User: I have a minibinder designed against a plasmid mobilization protein from Staphylococcus. How does it sit?

Target: MSKYENENKKGYKKNVGLKKNHIIKLRVTGEEKEQLLQQAEIYDTSMSDIVRDAIFTKKGHHLEQKRKKIDNKPVIEAVTKMTQATIELERQHRKMGNNINQAVKQLNAKKDTLHRVKNLDEFLTKLVNTVNYIGKTDDELLKWGDKVWRQLE

Starting binder: DDEFEEDIEELEELLESDDPDNKAKVVDVKKRAYKKMLKKLQKLKNKAKANPDDEEVLDELIDEAIEIAEYLMEIQELALEVLN

A model of the two together, with the target as the first chain:
Amino acid sequence: MSKYENENKKGYKKNVGLKKNHIIKLRVTGEEKEQLLQQAEIYDTSMSDIVRDAIFTKKGHHLEQKRKKIDNKPVIEAVTKMTQATIELERQHRKMGNNINQAVKQLNAKKDTLHRVKNLDEFLTKLVNTVNYIGKTDDELLKWGDKVWRQLE
Amino acid sequence: DDEFEEDIEELEELLESDDPDNKAKVVDVKKRAYKKMLKKLQKLKNKAKANPDDEEVLDELIDEAIEIAEYLMEIQELALEVLN
């Protein structure tokens, strides 16, 4: 494993968690996009940072008076659901990778059987099913991002 | 050398970019790779059934199937990086 894991055991967890490795997609109207662009220009940052600041910052919420009027419980619940959905999808993807590895081992172990065509066809069918499932999972992640955005409106 | 290696390289390049338009393209590139993979898997299934007693052909098809599984796992790891 990487040498860098030993350097990150303490005090570095917060910095390691700052990688932006996850994608959430939102559909917005033209007016909403224009408002995000305006805010990004005002704060000299990106539209993604404006959205991130509205959702995740402890101190930098857009308006303190809007914060006082808005119960933070719905925002916290939306972020929690999105995080849990992402974790569950990650777990499902890893389980499928493990299942494929086991299927490869079984196919190699069965080379001398009388059922070579059947075993190969079952393996190929498993790959087809896996590819289709991954495509469906990607579509579901996009739907969850849209739900989170709607809860922030 | 392989039709999936170029798709993997394109995905990696798009994931490294901060350009919002490139991130939207990641899904399209993945779907294109999966579509090619499904077509190739169906061809392998058909060829295996057409050549049930040809051990050399079956050996080649097994090797191709395993190679496709390796690319699928690599594409799955890239998709996981997008999700994480």

Reply: Its second and third helices lie against a helical surface of the target. The binder's Y34, L38, L41 and L44 meet target L124, L127, V128, V131 and I134, while its third helix runs from target R116 and V117, past F123 and I100, to E90. Salt bridges join binder K30 to target D138, K31 to D139, K45 and K49 to D121, and D59 to R116.

All structures here are modelled, and each substitution's effect is inferred from a computed assessment of the interface, not from measurement. Every candidate is compared with the incumbent, the best design so far.

User: What does A69I/L80H do to the binder?

Reply: The pair is predicted to impair binding. In the third helix, A69 rests on target L127; isoleucine also reaches I100, V104 and F123, while H80 stays against E90 as leucine did. However, the pose shifts, and binder A65 loses F123 and M73 loses I100. Extra bulk at 69 may displace the helix, though neither substitution is isolated.

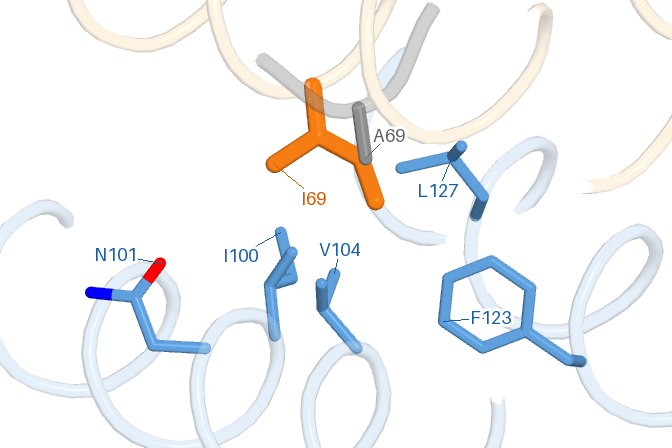
A69I, with the old side chain gray, the new one orange and target residues, including I100, F123 and L127, blue. In every panel, a dashed line is a polar contact in that particular model; the text goes by what most predictions agree on, which may be fewer bonds.

User: And L41M/Q76E?

Reply: This candidate is predicted to be tolerated, without gain. Methionine keeps the hold of second-helix L41 on target L127 and V128 and adds L124, plausibly because it is similarly hydrophobic. In the third helix, E76 retains glutamine's contacts with target M96 and I134 and hydrogen-bonds to H93. The incumbent stays.

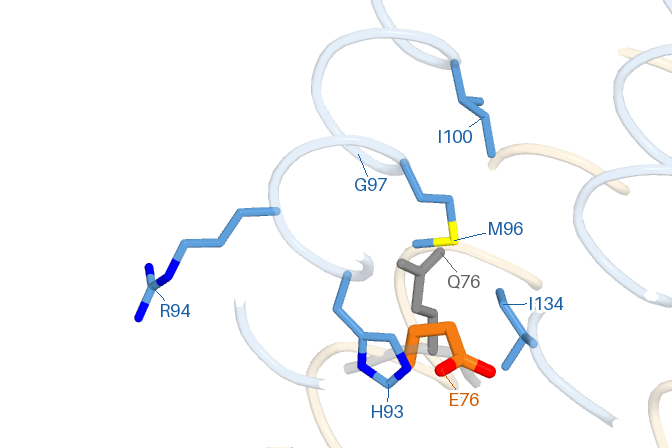
Q76E near target H93, M96 and I134.

User: What about Q76E alone?

Reply: Binding is predicted to be essentially unchanged. Glutamate again lies on target M96 and I134, but the H93 hydrogen bond is absent, so that bond seems unreliable. The new negative charge also sits near target D138, with no evident penalty.

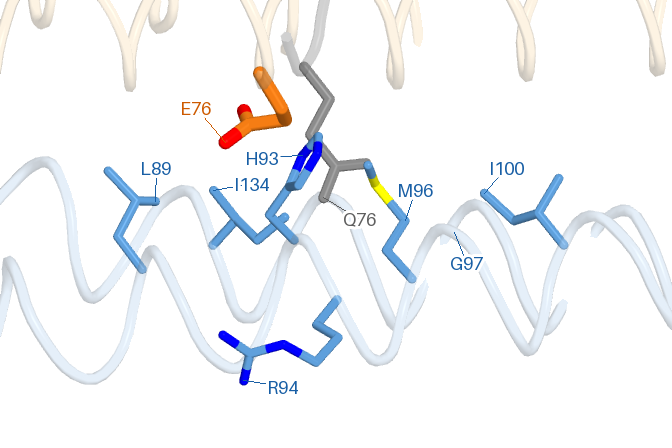
Q76E with target H93, M96 and I134.

User: How does A65L fare?

Reply: It is predicted to destabilize the complex severely. A65, in the third helix, sits against target F123, and with leucine no dependable binding arrangement emerges. The likely explanation is too little room for a larger side chain.

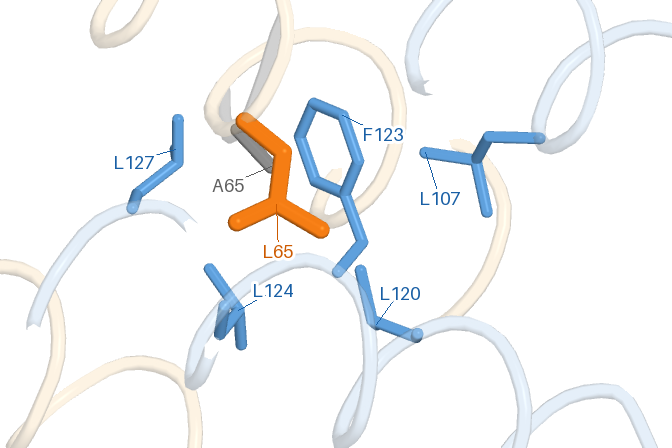
A65L laid onto the earlier pose, beside target L120, F123, L124 and L127.

User: What happens with L41E?

Reply: The substitution is predicted to be very damaging. Leucine lies on target L127 and V128, whereas the glutamate variant cannot be placed with confidence. Burying a charge against these hydrocarbon side chains would cost it its water and offer no partner in return.

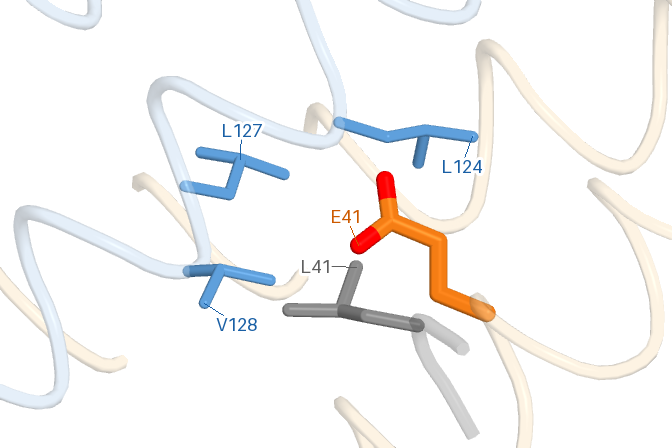
L41E laid onto the earlier pose, facing target L124, L127 and V128.

User: And A65P?

Reply: Proline is predicted to be very harmful. Where alanine nestles against target F123, this variant yields no trustworthy pose. Proline lacks the backbone hydrogen needed for helical hydrogen bonding, so it probably distorts the third helix.

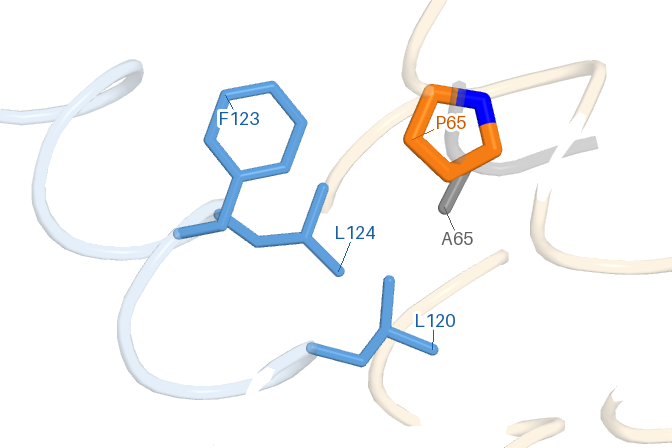
A65P next to target L120, F123 and L124.

User: What about A65G?

Reply: That one is predicted to be harmless, but no better. Glycine only grazes target F123, L124 and L127, and neighboring binder I66 picks up F123. Alanine's methyl group thus seems dispensable, consistent with a site that mainly requires smallness and an intact helix.

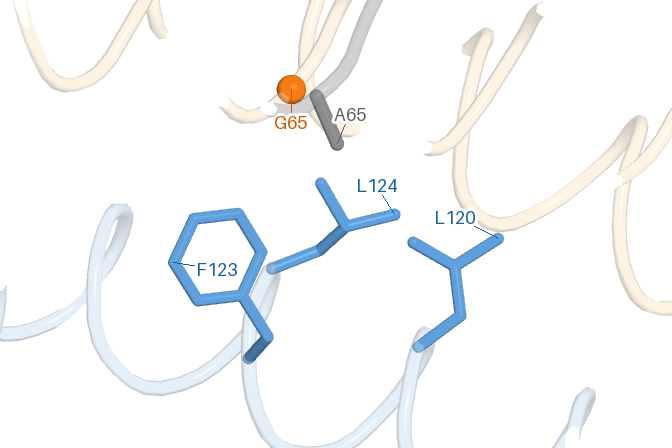
A65G beside target L120, F123 and L124.

User: What does N84H do?

Reply: It is predicted to leave binding about the same. N84, at the binder's tail, hydrogen-bonds to target E90; histidine merely brushes T86 and E90, while binder Q76 gains a bond to target H93. An exposed terminal bond may be worth little because water competes for it.

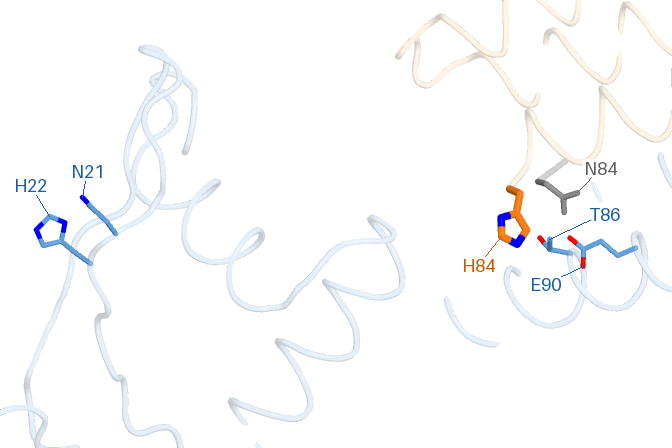
N84H near target T86 and E90.

User: And K49A/Q76L?

Reply: Together they are predicted to be tolerated, with no advantage. Alanine removes the salt bridge between second-helix K49 and target D121, perhaps affordably because binder K45 also pairs with that aspartate. Leucine at 76 keeps target I134 and exchanges M96 for H93. The starting design remains the incumbent.

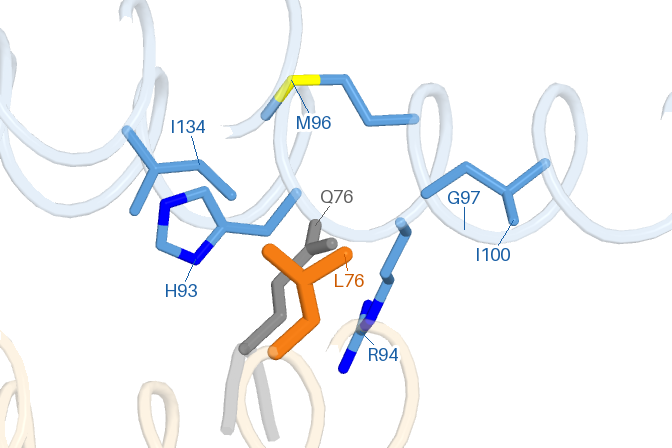
Q76L among target H93, M96 and I134.

User: How about L58I?

Reply: It is predicted to improve binding and becomes the incumbent. Early in the third helix, isoleucine touches target R116 and V117, just as leucine does. The gains lie elsewhere: binder I62 reaches target K111, and A69 reaches F123. Branching closer to the backbone may seat the helix better, though the local contacts don't explain the result.

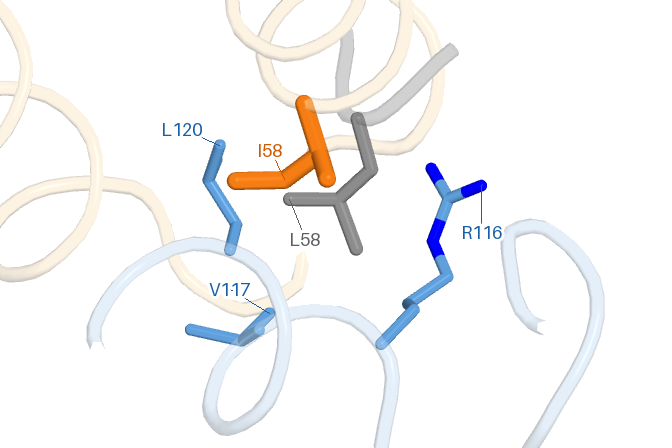
L58I against target R116, V117 and L120.

User: What follows from I58Y/I66Y?

Reply: The combination is predicted to impair binding greatly. Y58 leaves target V117 and lies on L107, R116 and L120; Y66 keeps V104 but loses isoleucine's contact with L107. The pose moves, breaking binder D59's bridge to R116 and pulling I62 off K111 and L120. The rings probably crowd the third helix, but either could be responsible.

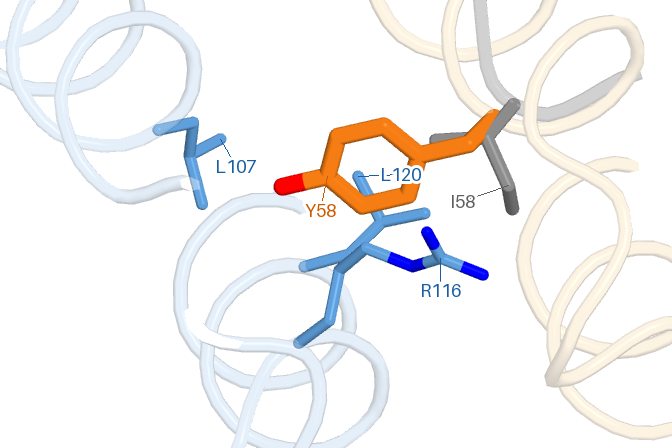
I58Y near target L107, R116 and L120, with the old binder laid onto the new pose.

User: And K45V?

Reply: Valine is predicted to be harmless, though not helpful. In the second helix, K45 bridges to target D121, hydrogen-bonds to T125 and leans on L124. Valine gives up both polar links but touches L120, D121 and L124, so added packing may compensate. The incumbent keeps its lysine.

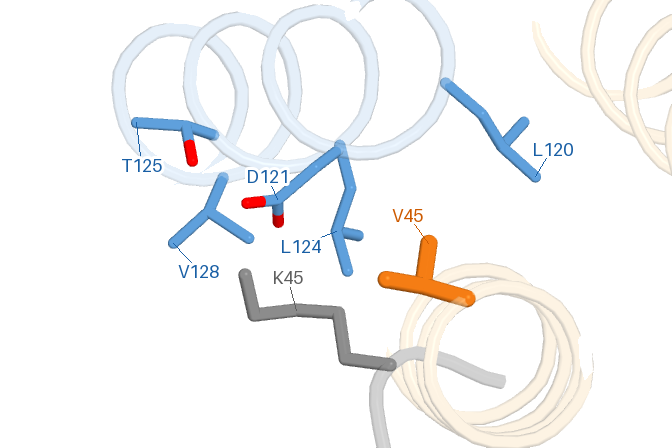
K45V with target L120, D121, L124 and T125.

User: What about L41N/L44N?

Reply: This candidate is predicted to be highly damaging. The two second-helix leucines cover target L124, L127 and V128, and with asparagines no credible pose is found. Short polar amides presumably suit that oily patch poorly, although their separate effects are unknown.

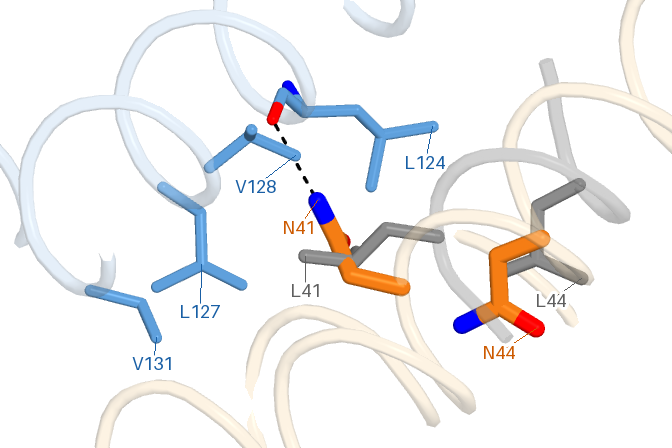
L41N/L44N facing target L124, L127 and V128.

User: What does N84H do in the design carrying I58?

Reply: Again it is predicted to make no real difference. Here asparagine scarcely reaches target E90 and histidine forms the hydrogen bond, reversing the earlier pattern. The bond comes and goes without apparent consequence.

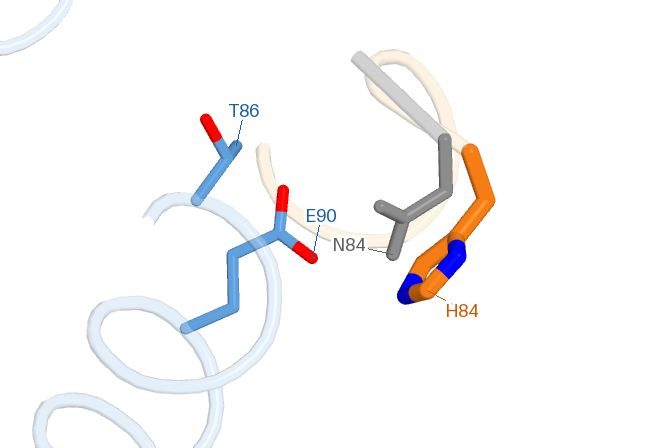
N84H beside target T86 and E90.

User: And L41I/L80Y?

Reply: The pair is predicted to be tolerated, and the incumbent stands. Isoleucine preserves the contacts with target L127 and V128 and adds L124, while tyrosine replaces leucine against E90. Binder L38 loses target N132 and L61 loses L120. As with methionine, hydrophobic character at 41 seems to matter more than exact shape.

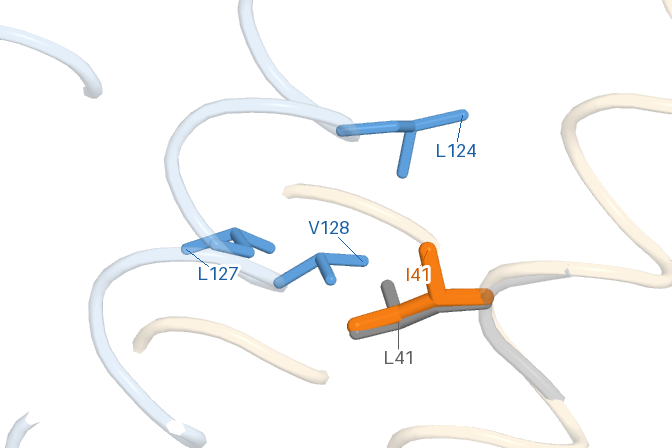
I41 from L41I, near target L124, L127 and V128, with the old binder laid onto the new pose.

User: How does L80F do?

Reply: It is predicted to neither stabilize nor destabilize the complex appreciably. Phenylalanine rests on target E90 as leucine does. This end of the third helix apparently has room for a ring but gains nothing from one.

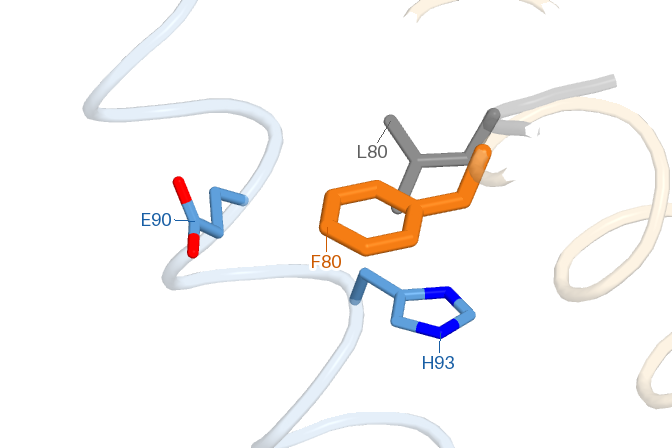
L80F by target E90 and H93.

User: What about D21E/K45R?

Reply: This pair is predicted to be advantageous and becomes the incumbent. In the second helix, position 21 makes no lasting target contact with either acid, and R45 repeats lysine's interactions with target D121, L124 and T125. Elsewhere, binder K23 gains target W149, A69 gains I100 and L72 gains M96, while contacts with N101, K111 and N132 disappear. Arginine's broader charged group may suit D121, but neither substitution can take the credit alone.

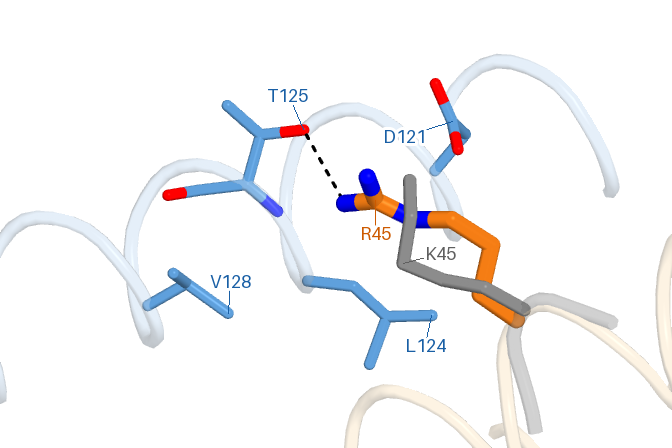
K45R with target D121, L124 and T125.

User: And I58L in that design?

Reply: The reversion is predicted to destabilize the complex markedly. Isoleucine now touches only target V117, and leucine touches R116 as well, yet the pose shifts: binder K23 loses W149, and A69 loses I100 and F123. This supports the inference that the shape at 58 influences how the whole binder sits.

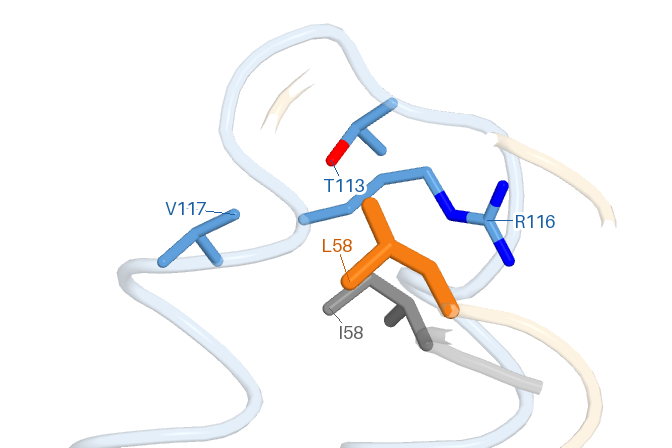
I58L beside target T113, R116 and V117.

User: Which design comes out best, and what does this target want?

Reply: The best carries D21E/K45R/L58I. It is predicted to improve binding over the start, with a confidently modelled interface.

Its sequence: DDEFEEDIEELEELLESDDPENKAKVVDVKKRAYKKMLKKLQKLRNKAKANPDDEEVIDELIDEAIEIAEYLMEIQELALEVLN

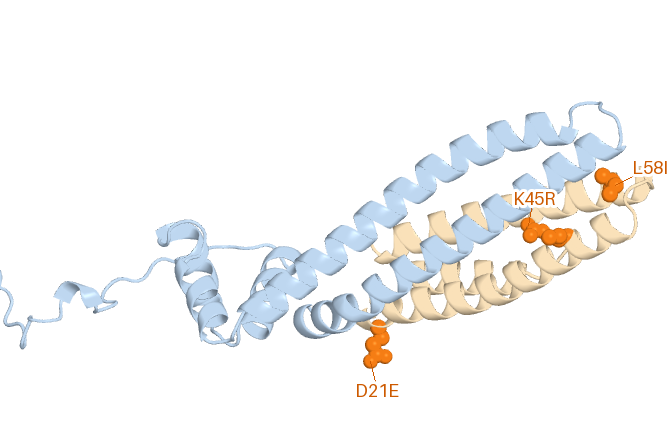
The whole final complex, with the target pale blue, the binder pale orange and side chains that differ from the start as orange spheres.

The predictions favor hydrophobic coverage of target L124, L127 and V128 by binder positions 41 and 44. Leucine, methionine and isoleucine all serve at 41; avoid glutamate there, or asparagine at both sites. Binder Y34 and L38 extend this surface over target V131, though neither is varied.

Along the third helix, they favor a close fit: isoleucine at 58 against target V117, and alanine or glycine at 65 beside F123, never proline or leucine. Candidates with isoleucine at 69, or tyrosines at 58 and 66, shift and fare worse, so bulk there is suspect.

Around this core, binder K30, K31, R45 and D59 pair with target D138, D139, D121 and R116. Arginine at 45, together with glutamate at 21, is the favored choice, although individual links to D121 appear expendable. Positions 76, 80 and 84 accept several side chains without predicted gain. Above all, the predictions favor an oily center and side chains sized to keep both helices seated.